# Mutating a minibinder against a Nocardiopsaceae flavoprotein

The target is a flavoprotein domain-containing protein from Nocardiopsaceae.

Target sequence: MDARALYLVVTGAPARNASAGHMVEAAQGRGWEVTVISTPMGTRFHDPDELARRTGTAPRVDFRHPGTGQRLVPPDALLAYPVTFNSLNKIAAGFADTMAVAVVCEMLGYRVPTVVVPHLNEPLARHAAVGPSVAALRSMGARVLFGPEAPAGDRLPSVEEVLDAVDDAWRQSSRPGAGA

Starting binder sequence: MTEEDEELMEELHEEISEIISHTNTTVEVYLSDNGEVEVEVDEPDLELSSKDVHKIIKIAEKKGVDLSWNNPYD

Here is the predicted structure of the unmutated complex.
Amino acid sequence: MDARALYLVVTGAPARNASAGHMVEAAQGRGWEVTVISTPMGTRFHDPDELARRTGTAPRVDFRHPGTGQRLVPPDALLAYPVTFNSLNKIAAGFADTMAVAVVCEMLGYRVPTVVVPHLNEPLARHAAVGPSVAALRSMGARVLFGPEAPAGDRLPSVEEVLDAVDDAWRQSSRPGAGA
Amino acid sequence: MTEEDEELMEELHEEISEIISHTNTTVEVYLSDNGEVEVEVDEPDLELSSKDVHKIIKIAEKKGVDLSWNNPYD
Repeated sequence: MDARALYLVVTGAPARNASAGHMVEAAQGRGWEVTVISTPMGTRFHDPDELARRTGTAPRVDFRHPGTGQRLVPPDALLAYPVTFNSLNKIAAGFADTMAVAVVCEMLGYRVPTVVVPHLNEPLARHAAVGPSVAALRSMGARVLFGPEAPAGDRLPSVEEVLDAVDDAWRQSSRPGAGA
Repeated sequence: MTEEDEELMEELHEEISEIISHTNTTVEVYLSDNGEVEVEVDEPDLELSSKDVHKIIKIAEKKGVDLSWNNPYD
């Protein structure tokens, strides 16, 4: 089995500079087999038909897809991109009231390598809840690409920077204690 | 602000305004502190179809400008 499984979780904000479709294509170019999971609001911003064409399956939005009761198995990595203020805080606090938020919370519990890329407008980025939420996610083992501690600093990371983080998180989880 | 920035801002505003006309949705096109043209959409009633939202996103993407959405629910 040569392909690695990636869950791409999209939420209700535009993917700035790089569409979710572009992210899927770039991940596939690195050998990831991508499954898209979306919040209900995410479908307004990330074209489900385009994503279905690129991945071969429709984005999963809720637990009750017609004709399915399928369980999601843990992937090799999870990328939450883009993540709204609402979704960031819900994931951090454990308020799993949509399938997408529940999946991220559950995969953090499984210790799946997880990268979270917040896309916050300026007023929401200044809200007092953001710092604690980012810290909580990092304490759970997630890589949160936000703020001065992130490789991109205060700017939004590029597609390549995001996927480098995904690849690195996956490689580190695959090499238990091997580093010097 | 350059003449090229002014033309870009006018094009963005005009194209997006046609999509959101006759709605409570508004668009602001502005020059950021870094000198970059940016677009912000304010959709208080969540009244746009997904097709129209995707059109707006494609406009900003084609022009290479940053787009934000002031969505009070997400």

All structures here are computed, and each reported effect rests on a model's assessment of the interface, not on a measurement.

## Round 1: H54Y

What happens when His54, in the binder's second helix, becomes tyrosine?

Result: Predicted affinity is higher, and H54Y enters the working design. His54 hydrogen-bonds to the backbone of target Thr43 and Arg44 and lies against Phe45 and Asp47. Tyr54 instead rests on target Ser19, His46 and Asp47 and hydrogen-bonds to Glu50, which loses its salt bridge to binder Lys58.

Elsewhere, binder Ser50 meets target Arg44, binder Glu61 bonds to the backbone of target Ser19, and binder Leu67 forms a backbone pairing with target Arg16. The longer side chain may help by reseating the binder as a whole.

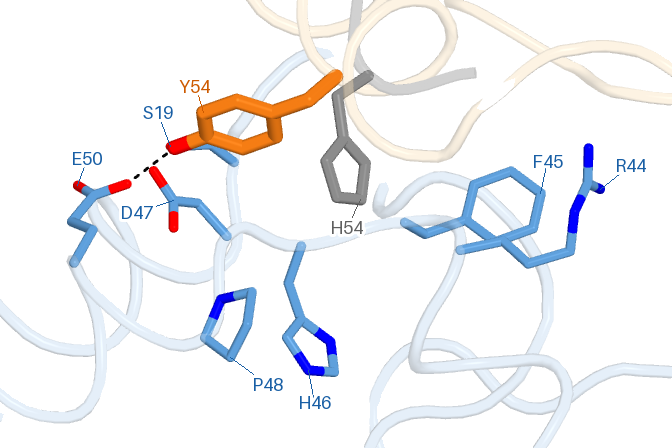
H54Y near target Ser19, His46, Asp47 and Glu50, with the old side chain in gray, the new one in orange and target residues in blue. Throughout, dashed lines are the polar contacts of just the one model drawn; the text follows the consensus of the predictions, so the two can differ.

## Round 2: V53I

How does the binder respond to isoleucine at neighboring position 53?

Result: The mutation is expected to help and is kept. Isoleucine touches target Arg44 and Phe45, as valine does, and binder Leu46 now reaches Arg44 too. The extra carbon probably fills the space against the phenyl ring and the arginine's nonpolar stem more snugly.

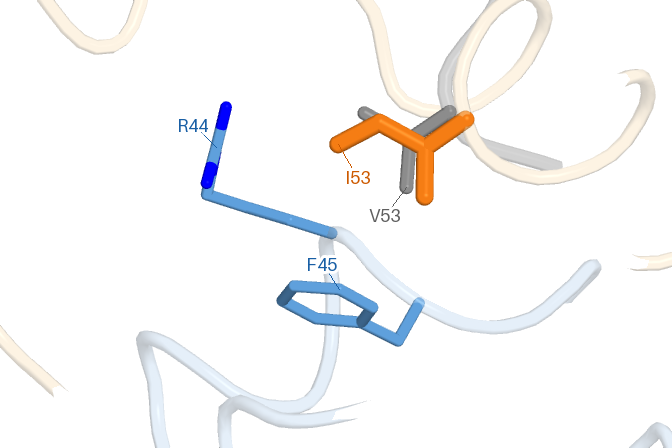
V53I beside target Arg44 and Phe45.

## Round 3: N34Y

What does tyrosine do in place of Asn34, in a binder loop?

Result: Predicted affinity is essentially unchanged, so the working design keeps asparagine. Asn34 has no consistent partner, whereas Tyr34 lies against target Arg155, which also gains a salt bridge from binder Glu36. These added contacts bring no clear benefit.

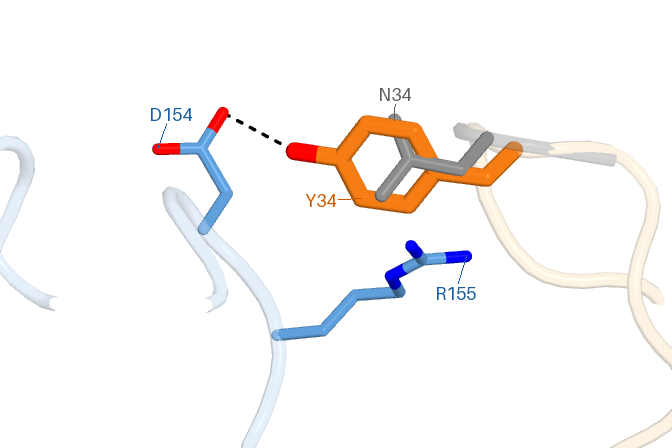
N34Y with target Asp154 and Arg155.

## Round 4: E61Y

How does tyrosine compare with Glu61, further along the binder's second helix?

Result: E61Y comes out far behind in the prediction and is dropped. Glu61 hydrogen-bonds to target Ser19, including its backbone, and to His22. Tyrosine touches target Asn17, Ala18 and His22 but makes none of those bonds, and binder Leu67 loses its backbone pairing with target Arg16. A ring seems a poor substitute for a carboxylate facing these hydrogen-bond donors.

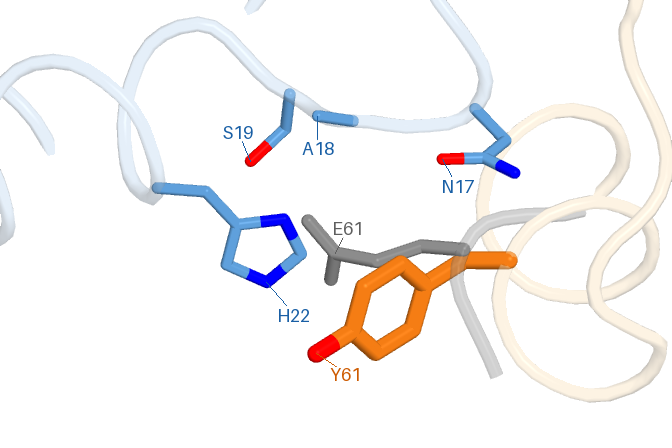
E61Y among target Asn17, Ala18, Ser19 and His22.

## Round 5: L67K/N70D

What follows from placing two charged residues in the binder's third strand?

Result: The pair is strongly disfavored by the calculation and is discarded. In the working design, Leu67 sits on target Pro14 and pairs with the Arg16 backbone, while Asn70 hydrogen-bonds to target Asn121. The variant cannot be placed reliably on the target, so its contacts are unknown. A charge against proline could be costly, as could losing the amide, but neither mutation is tested alone.

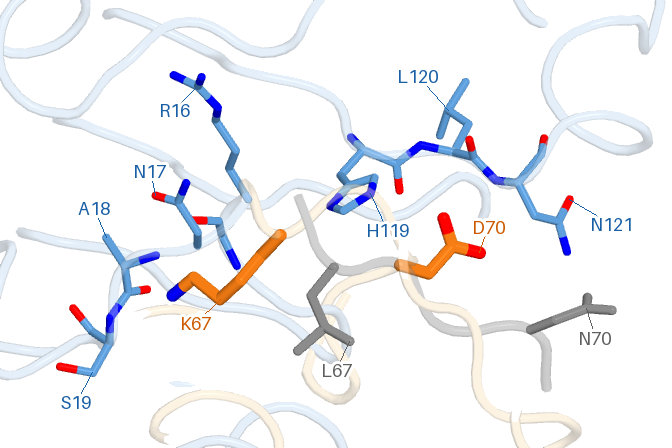
L67K/N70D laid onto the earlier design's pose, near target Arg16, His119 and Asn121.

## Round 6: I53V/Y73G

What if binder position 53 returns to valine while loop residue Tyr73 becomes glycine?

Result: Predicted affinity is much lower, and neither mutation is kept. Val53 still meets target Arg44 and Phe45, but Gly73 gives up tyrosine's contact with Met41 and only grazes Asn86. Binder Leu46 and Ser50 leave target Arg44, and binder Glu61 leaves target Asn17. Round 2 suggests that valine accounts for some of the loss; glycine may add to it by loosening the binder's tail.

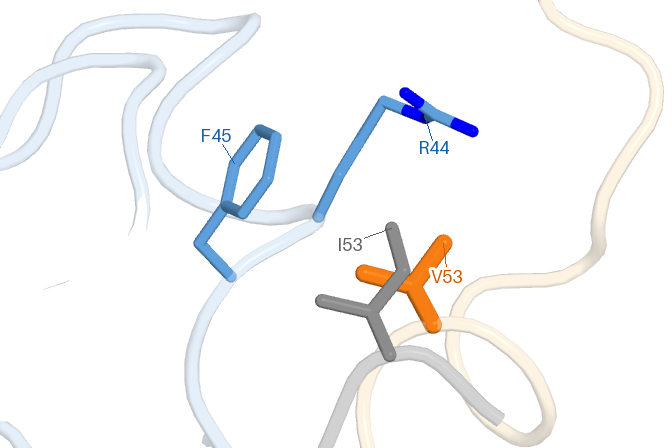
I53V next to target Arg44 and Phe45.

## Round 7: D74Q

How does glutamine fare as the binder's C-terminal residue?

Result: D74Q is favored by the calculation and joins the working design. Asp74 hydrogen-bonds to the backbone of target Asn121. Gln74 bonds to the backbone of target Gly12 instead, while its own main chain bonds to those of Phe85 and Asn86. A longer, neutral side chain may let the tail settle where both side chain and backbone find partners.

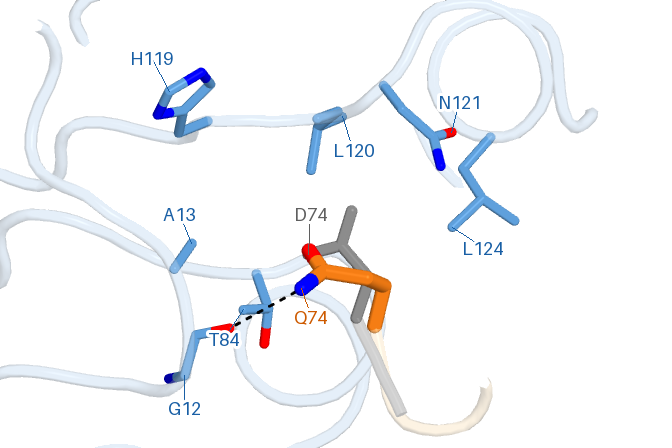
D74Q with target Gly12, Thr84, Asn121 and Leu124.

## Round 8: Y54K

What is the effect of lysine at binder position 54?

Result: The mutation is expected to hurt considerably, so tyrosine stays. Lysine keeps the contacts with target His46 and Asp47 but, despite its complementary charge, does not take over the hydrogen bond to Glu50. Binder Glu61 also loses its bond to target His22, and binder Leu67 its pairing with target Arg16. Tyrosine's rigid reach seems to matter more here than positive charge.

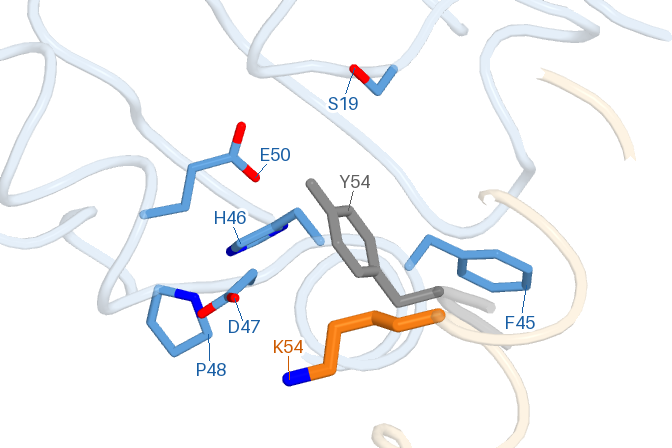
Y54K facing target His46, Asp47 and Glu50.

## Round 9: E43W

What happens with tryptophan in place of the binder's loop residue Glu43?

Result: Predicted affinity falls sharply, and the mutation is set aside. Glu43 forms a salt bridge with target Arg44, which an uncharged indole cannot reproduce. The model finds no dependable binding arrangement for the variant, so it cannot show whether bulk adds to the problem.

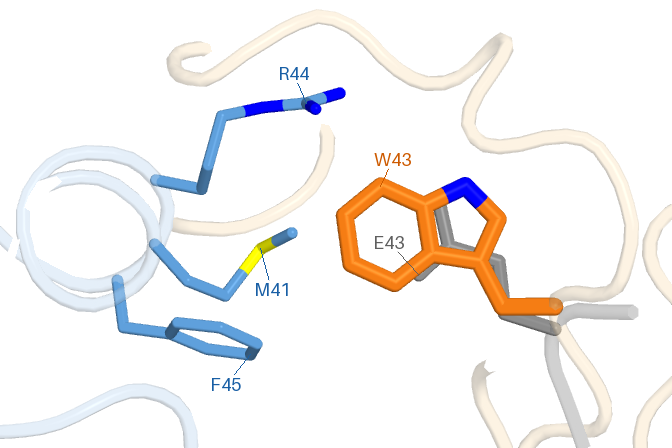
E43W near target Met41, Arg44 and Phe45.

## Round 10: I53T/S68M

How do threonine at binder position 53 and methionine at 68, in the third strand, perform together?

Result: The pair comes out behind in the prediction and is not adopted. Thr53 trades isoleucine's packing on target Arg44 and Phe45 for a hydrogen bond to the Arg44 backbone. Met68 lies against target His119 and Asn121, where serine only brushes Pro14 and His119. Binder Ile57 gains target Pro14, but binder Glu61 loses its bond to target His22. Poorer nonpolar coverage of Phe45 is a plausible cause, though the two effects cannot be separated.

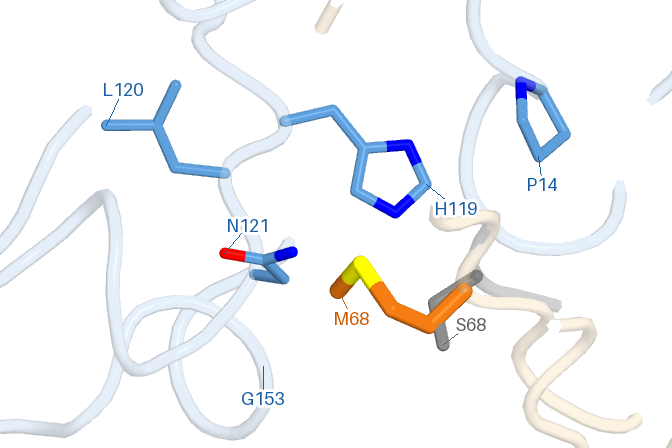
S68M with target Pro14, His119 and Asn121.

## Round 11: Y73F

What does removing the hydroxyl from binder Tyr73 do?

Result: The calculation rates the two about equally, and the working design retains tyrosine. With Gln74 in place, either ring only skims target Met41 and Asn86, so the hydroxyl appears to contribute little.

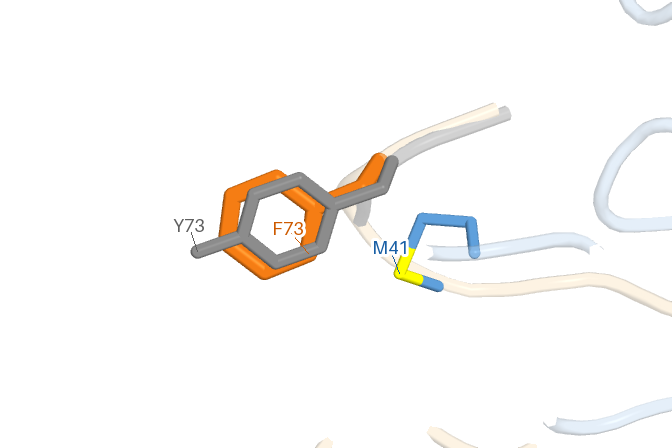
Y73F beside target Met41.

## Round 12: E61P

How does proline behave at position 61 of the binder's second helix?

Result: E61P is heavily disfavored by the calculation and is left out. Glutamate's hydrogen bonds to target Ser19 and His22 vanish, and proline finds no lasting contact. Binder Tyr54 shifts from target Glu50 toward Thr43 and Phe45, and binder Ile57 picks up target Pro14. Binder Leu46 and Ser50 lose target Met41 and Arg44, respectively. As in round 4, the missing carboxylate is a likely cause, and proline may also distort the helix.

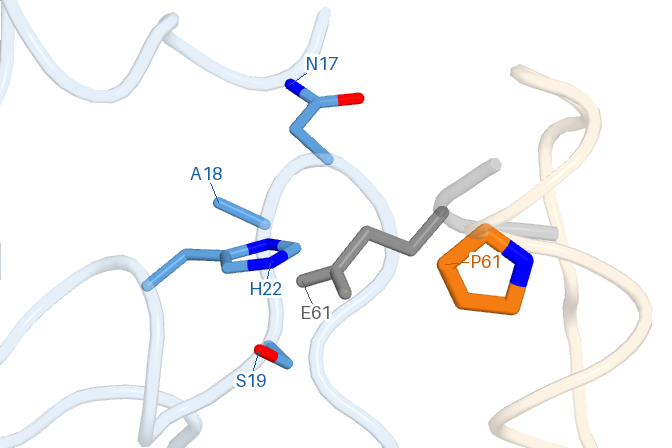
E61P near target Asn17, Ala18, Ser19 and His22.

## Round 13: Q74I

What if the binder ends in isoleucine?

Result: Predicted affinity is far lower, so glutamine remains. Ile74 makes only glancing contact with target Gly12, Thr84, Phe85 and Leu124. Its side chain cannot hydrogen-bond to Gly12, and the main-chain bonds to Phe85 and Asn86 go as well, suggesting that glutamine's amide positions the whole residue. A new contact between binder Ile57 and target Pro14 does not compensate.

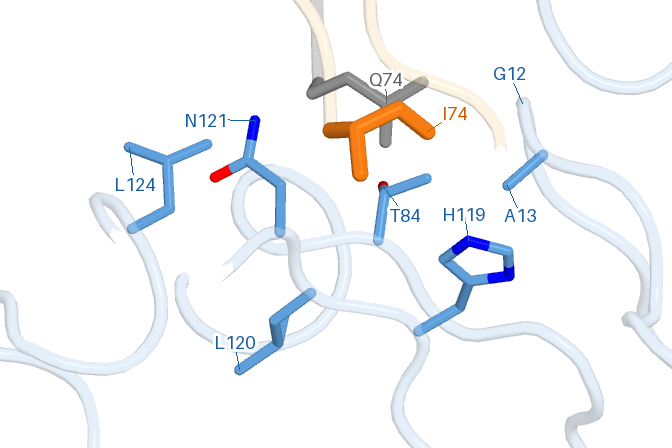
Q74I with target Gly12, Thr84 and Leu124.

## Round 14: E43Q

How does glutamine compare with glutamate at binder position 43?

Result: This mutation is expected to hurt badly and is not kept. The salt bridge to target Arg44 dwindles to a faint contact. Binder Gln74 also loses its bond to target Gly12, while binder Ile57 gains target Pro14. Glutamine is nearly the same shape as glutamate, so this round points more directly than round 9 to a need for negative charge.

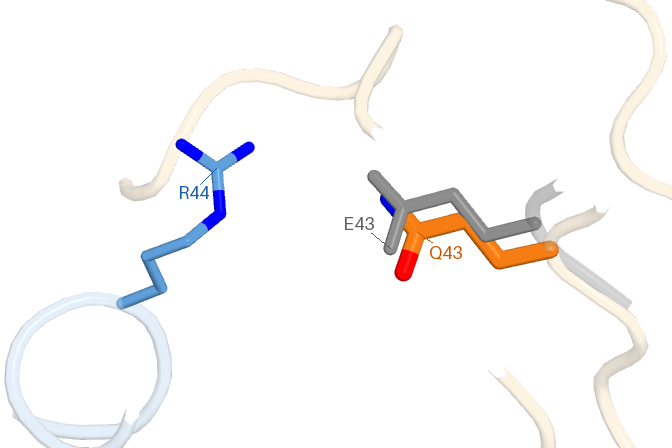
E43Q opposite target Arg44.

## Round 15: S50G/D66P

What comes of glycine at 50, in the binder's second helix, together with proline at loop position 66?

Result: The variant finishes well behind in the prediction, leaving the working design as it is. Gly50 keeps little of serine's contact with target Arg44. Pro66 still lies against target Arg16 but lacks aspartate's salt bridge, and binder Ile57 again gains target Pro14. Both mutations weaken a contact with an arginine and alter backbone flexibility, so either could be responsible.

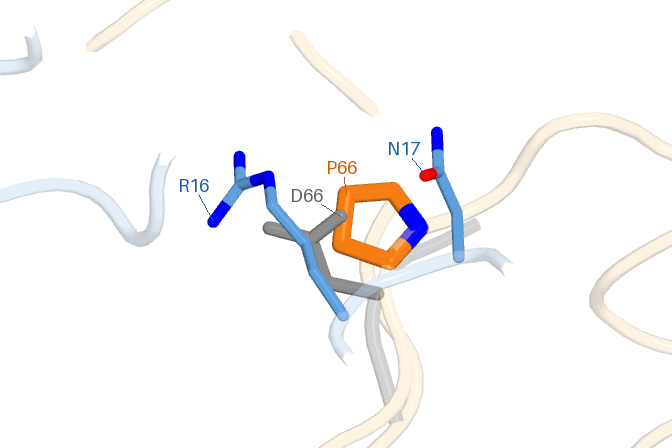
D66P with target Arg16 and Asn17.

## Round 16: S32N/N34Y

What happens when N34Y is combined with asparagine at 32, in the binder's first strand?

Result: The combination comes out ahead in the prediction, and both mutations enter the working design. Tyr34 again rests on target Arg155, which Asn34 does not reach, while neither serine nor asparagine at 32 has a regular target partner. N34Y alone is neutral on the earlier design in round 3, so Asn32 may act indirectly, perhaps by shaping the loop. The contacts do not explain the gain.

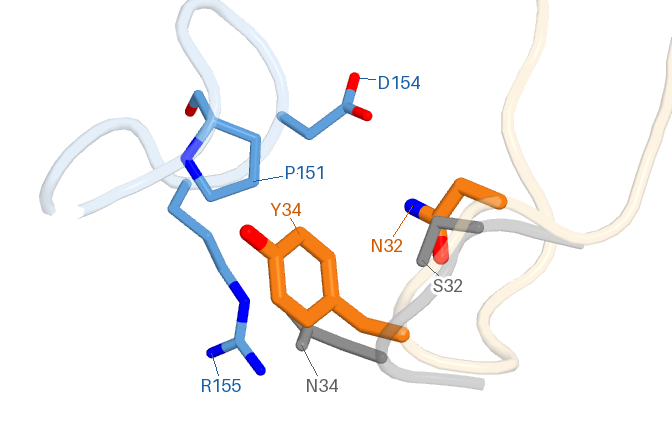
S32N/N34Y near target Pro151, Asp154 and Arg155.

## Round 17: D66E

What does lengthening binder Asp66 to glutamate do?

Result: Predicted affinity is lower, and aspartate stays. Glu66 touches target Arg16 and Leu156, and the backbone of binder Gly64 gains a hydrogen bond to target Asn17, but the salt bridge to Arg16 is lost. The charge is unchanged, so the extra carbon probably puts the carboxylate out of position.

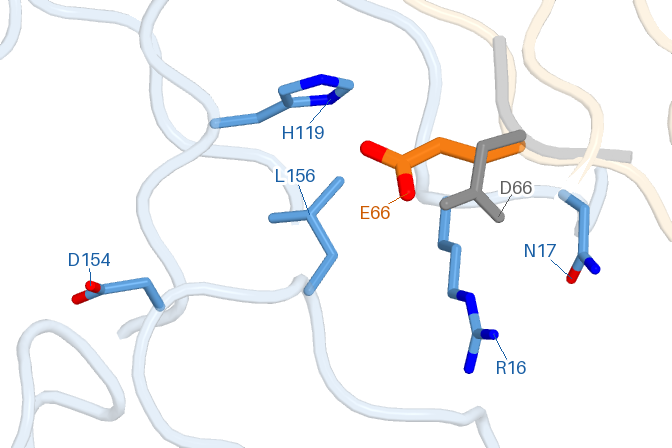
D66E with target Arg16, Asn17 and Leu156.

## The final design

The best design overall carries S32N/N34Y/V53I/H54Y/D74Q. It comes out far ahead of the start in the prediction, with a confidently modelled interface.

Final binder sequence: MTEEDEELMEELHEEISEIISHTNTTVEVYLNDYGEVEVEVDEPDLELSSKDIYKIIKIAEKKGVDLSWNNPYQ

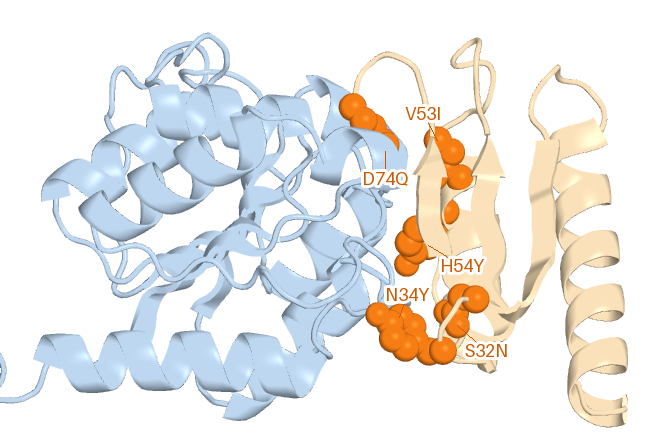
The final complex, with the target in pale blue, the binder in pale orange and side chains that differ from the start as orange spheres.

## What does this target want from a binder?

Around the helix bearing target Arg44 and Phe45, the predictions favor charge pairing combined with nonpolar packing. Binder Glu43 supplies the salt bridge, Leu48 a backbone hydrogen bond, and Leu46, Ser50, Ile53 and Ile57 the packing, with isoleucine preferred to valine at 53. Tyrosine is favored at 54, where it spans target His46, Asp47 and Glu50.

From target Pro14 to His22, the predictions favor a glutamate at binder 61 to accept hydrogen bonds and a short aspartate at 66 to pair with Arg16. Binder Leu67 and Trp69 cover target Pro14, and binder Asn70 bonds to target Asn121. Glutamine is preferred at binder 74, linking to target Gly12, Phe85 and Asn86. Binder Tyr34, on target Arg155, is favored together with Asn32, while position 73 accepts tyrosine or phenylalanine.

The calculations argue against removing the acids at binder 43 and 61, lengthening the one at 66, or placing lysine at 54 or isoleucine at 74. Glycine at 50 or 73, threonine at 53, proline at 66, methionine at 68 and charges at 67 and 70 appear only in disfavored pairs, so their individual costs remain uncertain.